# Side chains at the interface of a DUF6985 minibinder

The target is a DUF6985 domain-containing protein from Clostridium estertheticum subsp. estertheticum.

Target sequence: MKKIVDSVFGELKYELGWRKIYNINIFGCNNDVILIVDGEENREIMEEQREIFLEFDKNKKKFLNIAEENLFKYYVNNLDEIRDYIDKSEWDDLAPQITNRNQLSRILTPCEVIIPNFMEEGSVVFAIAFNNTWQEEHTLVIKFENDSIEIGSEDIIL

Starting binder: QKESIEDNYGKFAEKIKEIYLKLKSKANSGNKKAKLKRMEDLLKTVNDPKTSPKDKKEAYEELFRLARILARQLR

In silico complex, binder last:
Amino acid sequence: MKKIVDSVFGELKYELGWRKIYNINIFGCNNDVILIVDGEENREIMEEQREIFLEFDKNKKKFLNIAEENLFKYYVNNLDEIRDYIDKSEWDDLAPQITNRNQLSRILTPCEVIIPNFMEEGSVVFAIAFNNTWQEEHTLVIKFENDSIEIGSEDIIL
Amino acid sequence: QKESIEDNYGKFAEKIKEIYLKLKSKANSGNKKAKLKRMEDLLKTVNDPKTSPKDKKEAYEELFRLARILARQLR
């Protein structure tokens, strides 16, 4: 397993991208997640990837607050569809009704912060992925692309 | 320029083919099998000598992202 020390990211280990443990506070909980900087083992990390991470890390509270707000709205607005595939006896465990964003900590667990390397000139893209309790075969992803936000499955970061 | 580096994408894809084969034996749902089928098609695209350098780059980038996602989902 190859290791590097990057001037911005610090120590990274390679496993299908450059990886390190990174802490985020979301839904009222501290979580250690995997920061993933996409790229090949024998290619250099892009300066654009460093710039995106610095912007995220510097404004971490702001971006995580935006993520909380939008994930809360997404969940509440889509609860009926989420429940369509869940036995009714499991709704309270797997897809409960919630009244505040911090209750999402029961059903969403952040697992990755992703800085892709497929950015076109001038594009700023990163994403946060979550394990969820209602659909084991997918993760829930919030993608920040410039000034827009998209929420969906891992397919949105393909 | 990135678009002209076609030989390297073939070498990069060989590493991912090994991961694909390991993941193929572990797929347990229709969604995961669909992603594996897409990876198989992308491997063919990257390795086809008639594929343009731009198309090889795009196919490889999707292939890499699929491998990462499936490796996490399949352990």
């Amino acid at each position: 397993m190859k290791k590097i020390v990057d001037s911005v990211f610090g120590e990274l280990k390679y496993e299908l991208g450059w990886r390190k443990i990174y802490n985020i506070n979301i839904f009222g909980c501290n979580n250690d997640v995997i920061l993933i900087v996409d790229g090949e083992e024998n290619r250099e990390i892009m300066e654009e990837q460093r710039e995106i991470f610095l912007e995220f890390d510097k404004n971490k509270k702001k971006f995580l607050n935006i993520a909380e707000e939008n994930l809360f709205k997404y969940y509440v607005n889509n609860l009926d569809e989420i429940r369509d595939y869940i036995d009714k006896s499991e709704w309270d465990d797997l897809a409960p009704q919630i009244t505040n964003r911090n209750q999402l900590s029961r059903i969403l667990t952040p697992c990755e912060v992703i800085i892709p390397n497929f950015m076109e000139e001038g594009s700023v893209v990163f994403a946060i992925a979550f394990n969820n309790t209602w659909q084991e075969e997918h993760t829930l992803v919030i993608k920040f692309e410039n000034d827009s936000i998209e929420i969906g499955s891992e397919d949105i970061i393909l | 320029q990135k678009e002209s580096i076609e030989d390297n994408y073939g070498k990069f894809a060989e590493k991912i083919k090994e991961i694909y084969l390991k993941l193929k034996s572990k797929a347990n749902s229709g969604n995961k099998k669909a992603k594996l089928k897409r990876m198989e098609d992308l491997l063919k695209t990257v390795n086809d000598p008639k594929t343009s350098p731009k198309d090889k780059k795009e196919a490889y980038e999707e292939l890499f992202r699929l491998a990462r996602i499936l490796a996490r989902q399949l352990r």

None of these binders has been made or tested, so all structures and binding effects are predictions.

## Helix 3 beside target F118 and L158

The first variant changes the binder's K to Q at position 32, E to L at position 61 and E to K at position 62, and is predicted to be beneficial. Neither glutamate had a steady partner, whereas L61 rests on target F118 and K62 on target L158. Q32 only grazes target E137. Added nonpolar contact and less negative charge near an acidic target plausibly help. This becomes the baseline.

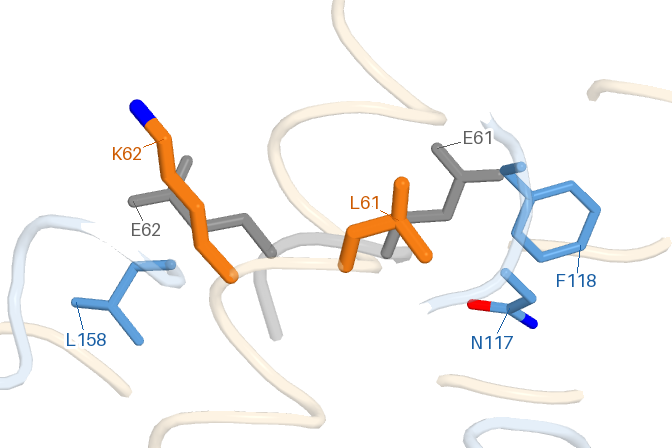
E to L at position 61 and E to K at position 62 near target F118 and L158, with old side chains gray, new ones orange and target residues blue. Throughout, dashed lines are the polar contacts of just the one model drawn; the text counts only contacts that most of the models share.

Substituting Q to R at position 32, K to F at position 62 and I to K at position 69 is predicted to be strongly deleterious. No reliable binding pose emerges. Disturbed packing of K62 on target L158, or I69 on target E154, may be responsible.

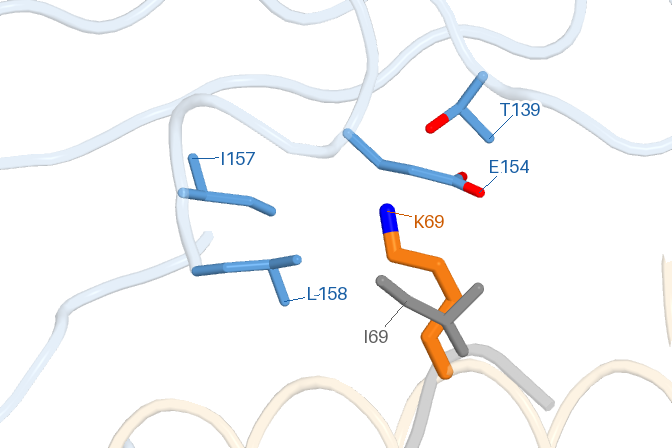
I to K at position 69, overlaid on the baseline pose near target E154 and L158.

Together, Y to F at position 9, K to G at position 57 and Y to F at position 60 are predicted to be highly deleterious. The binder's placement becomes uncertain. Phenylalanine lacks the hydroxyl that probably makes Y60's hydrogen bond to target E40, and glycine may loosen helix 3.

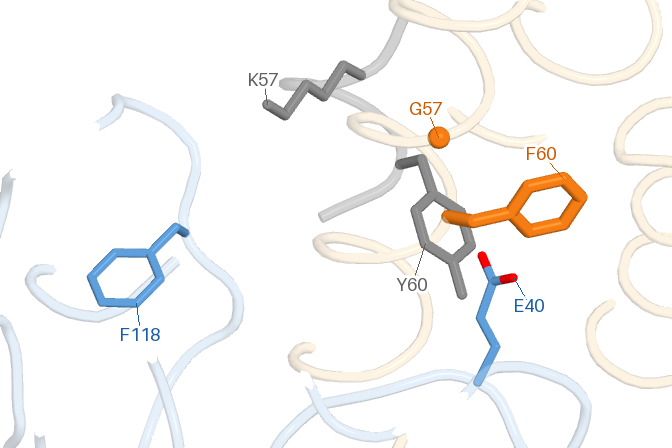
Y to F at position 60 and K to G at position 57, with target E40 and F118.

A variant with R to N at position 65, I to V at position 69 and A to L at position 71 is predicted to be strongly deleterious. There is no dependable pose to inspect, but the short, neutral asparagine cannot reproduce R65's salt bridge to target D38.

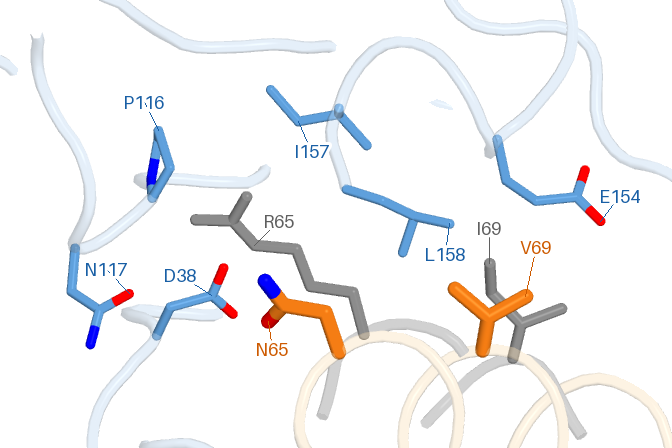
R to N at position 65 and I to V at position 69, with target D38, E154 and L158.

Pairing Q to Y at position 32 with L to Q at position 61 is predicted to be deleterious. Y32 still only grazes target E137, while Q61 gives up leucine's contact with target F118. That lost nonpolar packing is a likely contributor.

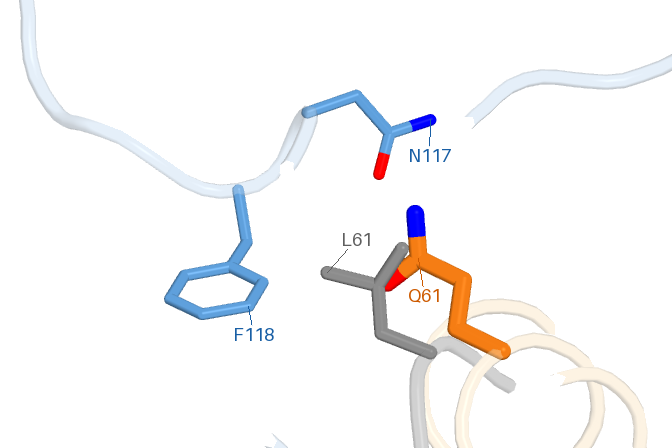
L to Q at position 61, beside target N117 and F118.

## The acidic patch at target E154 and D155

Changing R to M at position 38 and Q to M at position 73 is predicted to be beneficial. Position 38 trades a salt bridge with target D155 for packing against target L158. Position 73 trades a hydrogen bond to the backbone of target E137 for packing against target E154. Binder N31 gains hydrogen bonds to target E137 and E154, so the benefit may be partly indirect. Both methionines join the baseline.

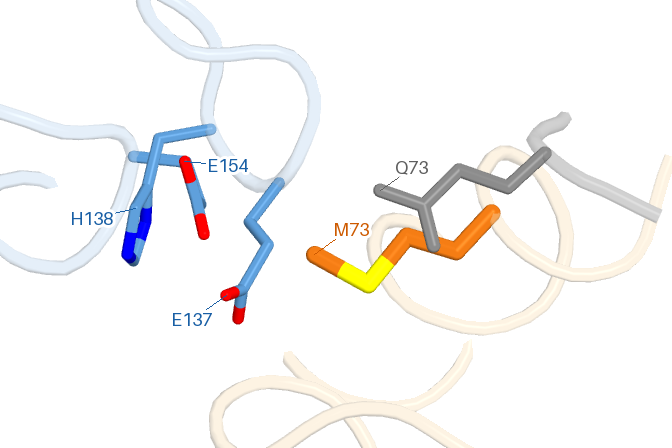
Q to M at position 73, near target E137, H138 and E154.

The combination of K to R at position 35, K to D at position 62 and L to Y at position 66 is predicted to be severely deleterious. The binder docks differently: position 35 leaves target E154 and D155 for E40, and the other two leave target L158 for L16. The new contacts apparently cannot replace the old.

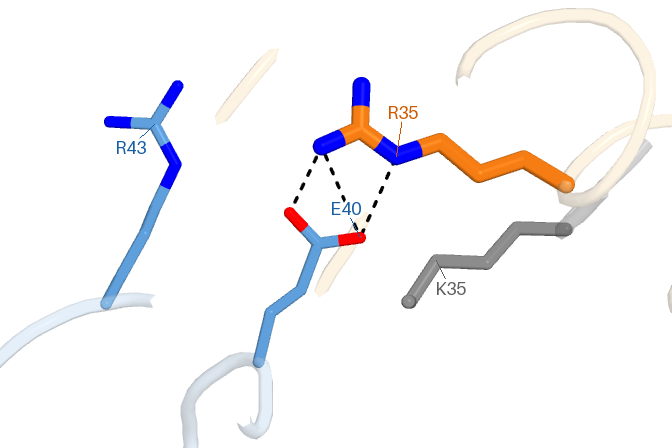
K to R at position 35 near target E40 and R43, with the old binder overlaid on the new pose.

## Helix 3 across target L16, D38 and N117

E to L at position 58, F to L at position 64 and I to N at position 69 are jointly predicted to be neutral. L58 picks up target M119, but L64 keeps only target L16 and G39, losing D38, and N69 keeps target E154 but loses L158. Gains and losses may cancel, and the baseline stays.

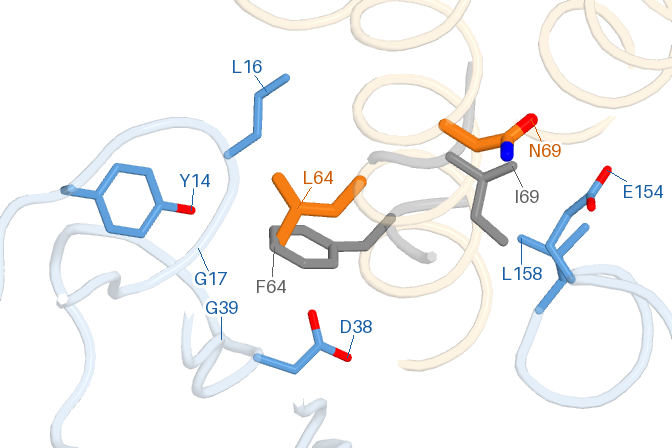
F to L at position 64 and I to N at position 69, with target L16, G39 and E154.

Substituting L to G at position 61 and R to S at position 65 is predicted to be strongly deleterious. G61 loses leucine's contacts with target N117 and M119. S65 touches target L158 but lacks arginine's hydrogen bonds to target N117 and the I157 backbone. These small residues probably lack the necessary reach.

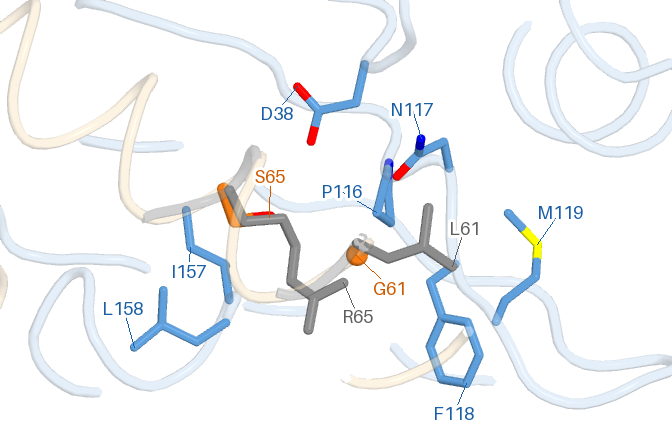
R to S at position 65 and L to G at position 61, with target N117, M119 and I157.

With K to L at position 35, L to I at position 61 and R to Y at position 68, the effect is predicted to be highly deleterious. The binder cannot be placed with confidence. A plausible cause is removing the charges that paired K35 with target E154 and D155, and R68 with target D38.

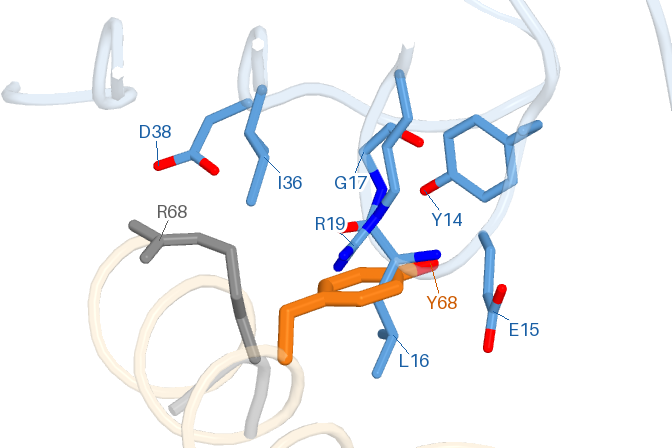
R to Y at position 68, overlaid on the baseline pose near target I36 and D38.

Another variant carries I to V at position 19, G to S at position 30, L to V at position 61 and R to K at position 68. It is predicted to be strongly deleterious. K68 preserves arginine's contacts with target I36 and D38, so the cost may lie with the shorter valines: V19 loses target L16, and V61 leaves target N117 and only brushes M119.

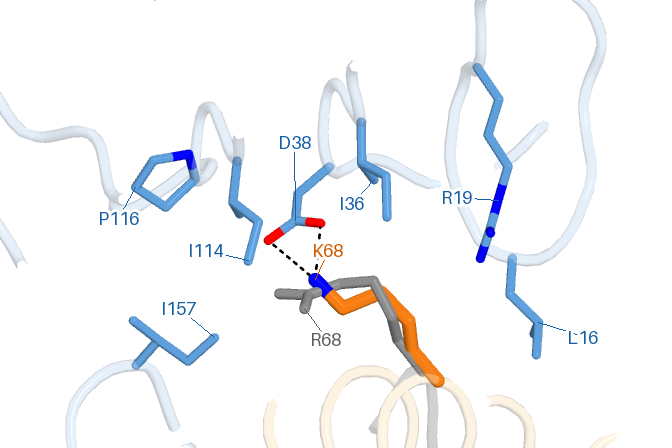
R to K at position 68, beside target I36 and D38.

Combining S to E at position 4, K to H at position 57, F to N at position 64 and R to K at position 72 is predicted to be beneficial. Position 57, formerly against target M119, now hydrogen bonds to target E40 and N117. N64 keeps phenylalanine's contact with target L16 and adds hydrogen bonds to target Y14 and the G39 backbone. K72 retains the salt bridge to target E112, and E4 has no steady partner.

Binder Y9 and Y60 also gain hydrogen bonds, to target E40 and the E41 backbone respectively. A better polar match to this loop seems likely, though no substitution is isolated. All four enter the baseline.

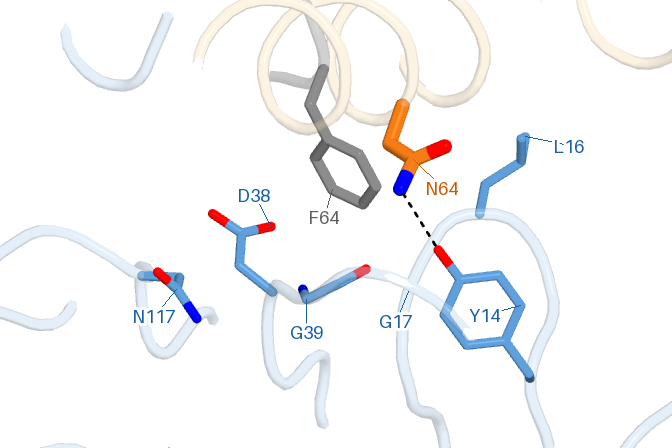
F to N at position 64, among target Y14, L16 and G39.

H to N at position 57, L to A at position 61, R to K at position 68 and I to Q at position 69 are together predicted to be severely deleterious. Without a trustworthy pose, the cause is unclear. The substitutions put several contacts at risk, including H57's hydrogen bonds and R68's bond to the backbone of target L16.

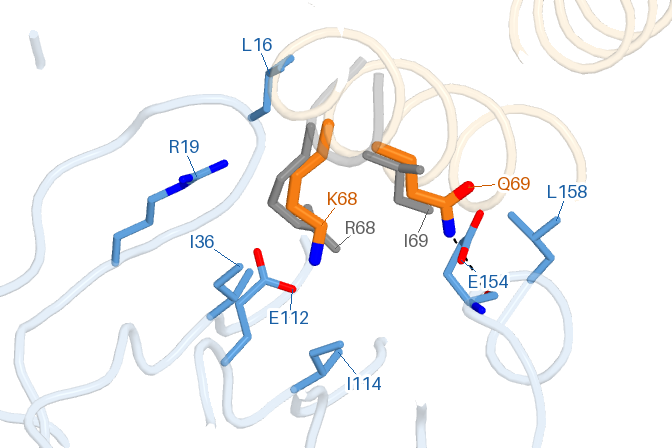
R to K at position 68 and I to Q at position 69, with target L16, E112 and E154.

## The target loops at E40 and E137

Changing Q to S at position 1, Y to F at position 9 and N to D at position 31 is predicted to be strongly deleterious. Position 1 stays out of contact, but F9 loses tyrosine's hydrogen bond and packing with target E40. Where N31 bonded to the backbone of target E137, D31 puts a negative charge near target D155, probably causing repulsion.

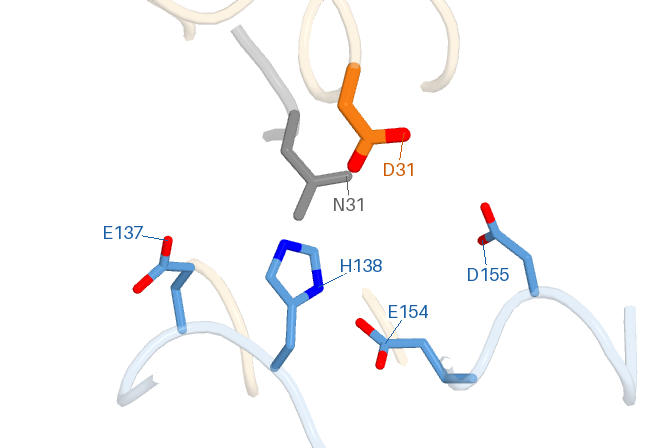
N to D at position 31, near target E137, H138 and D155.

A variant with Y to K at position 60, L to T at position 61, L to V at position 66 and A to H at position 67 is predicted to be highly deleterious. K60 lacks tyrosine's hydrogen bond to the backbone of target E41, and V66 scarcely reaches target L158. Binder N8 and Y9 also lose their bonds to target N42 and E40, suggesting a poorer fit along this loop.

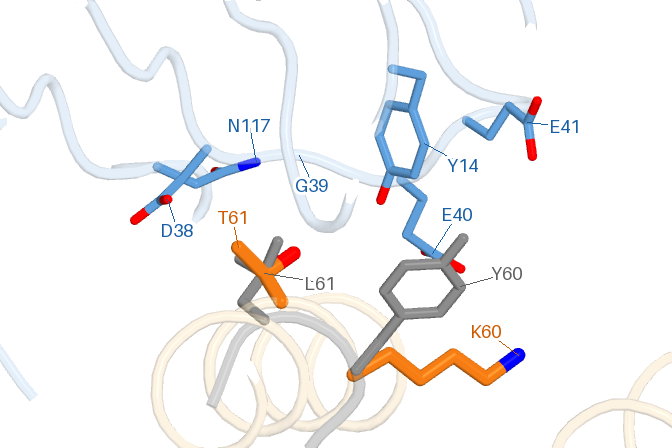
L to T at position 61 and Y to K at position 60, with target E40, E41 and N117.

The set of M to V at position 38, H to D at position 57, Y to K at position 60 and L to T at position 61 is predicted to be strongly deleterious. In place of the hydrogen bonds from H57 and Y60, D57 forms a salt bridge with target R43, and K60 with target E40. Yet D57 also lies near target E40, and K60 near target R43, so repulsion may offset the attraction. Binder Y9 again loses target E40.

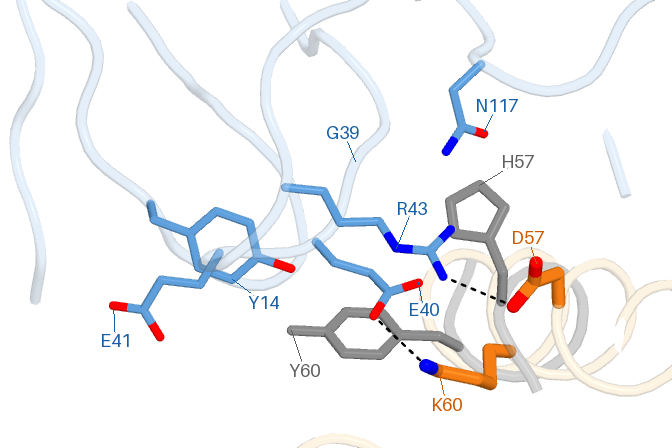
H to D at position 57 and Y to K at position 60, beside target E40 and R43.

## The whole interface

The best design carries Q32, M38, L61, K62 and M73, plus the later E4, H57, N64 and K72. Together they are predicted to be strongly beneficial relative to the start, with a confidently modelled interface.

Final binder: QKEEIEDNYGKFAEKIKEIYLKLKSKANSGNQKAKLKMMEDLLKTVNDPKTSPKDKHEAYLKLNRLARILAKMLR

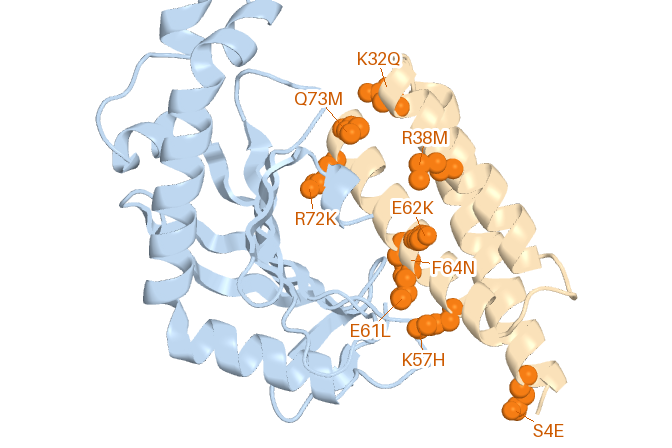
The final complex, with the target pale blue, the binder pale orange and side chains that differ from the start as orange spheres.

Because substitutions come in groups, preferences at single positions are inferences. The predictions favor hydrogen-bonding side chains along the target loop from G39 to R43: binder N8, Y9, H57, Y60 and N64. They favor positive charges facing target acids, with K35 at target E154 and D155, R65 at target D38, and R68 and K72 at target E112. Leucine suits binder position 61, against target G39 and N117, and position 66, against target L158.

The predictions disfavor shortening R65, replacing Y9 or Y60, placing an acid at binder position 31, and adding charges where target E40 and R43 sit close together. They also favor leaving L61 alone, since every variant that replaces it is predicted to be deleterious.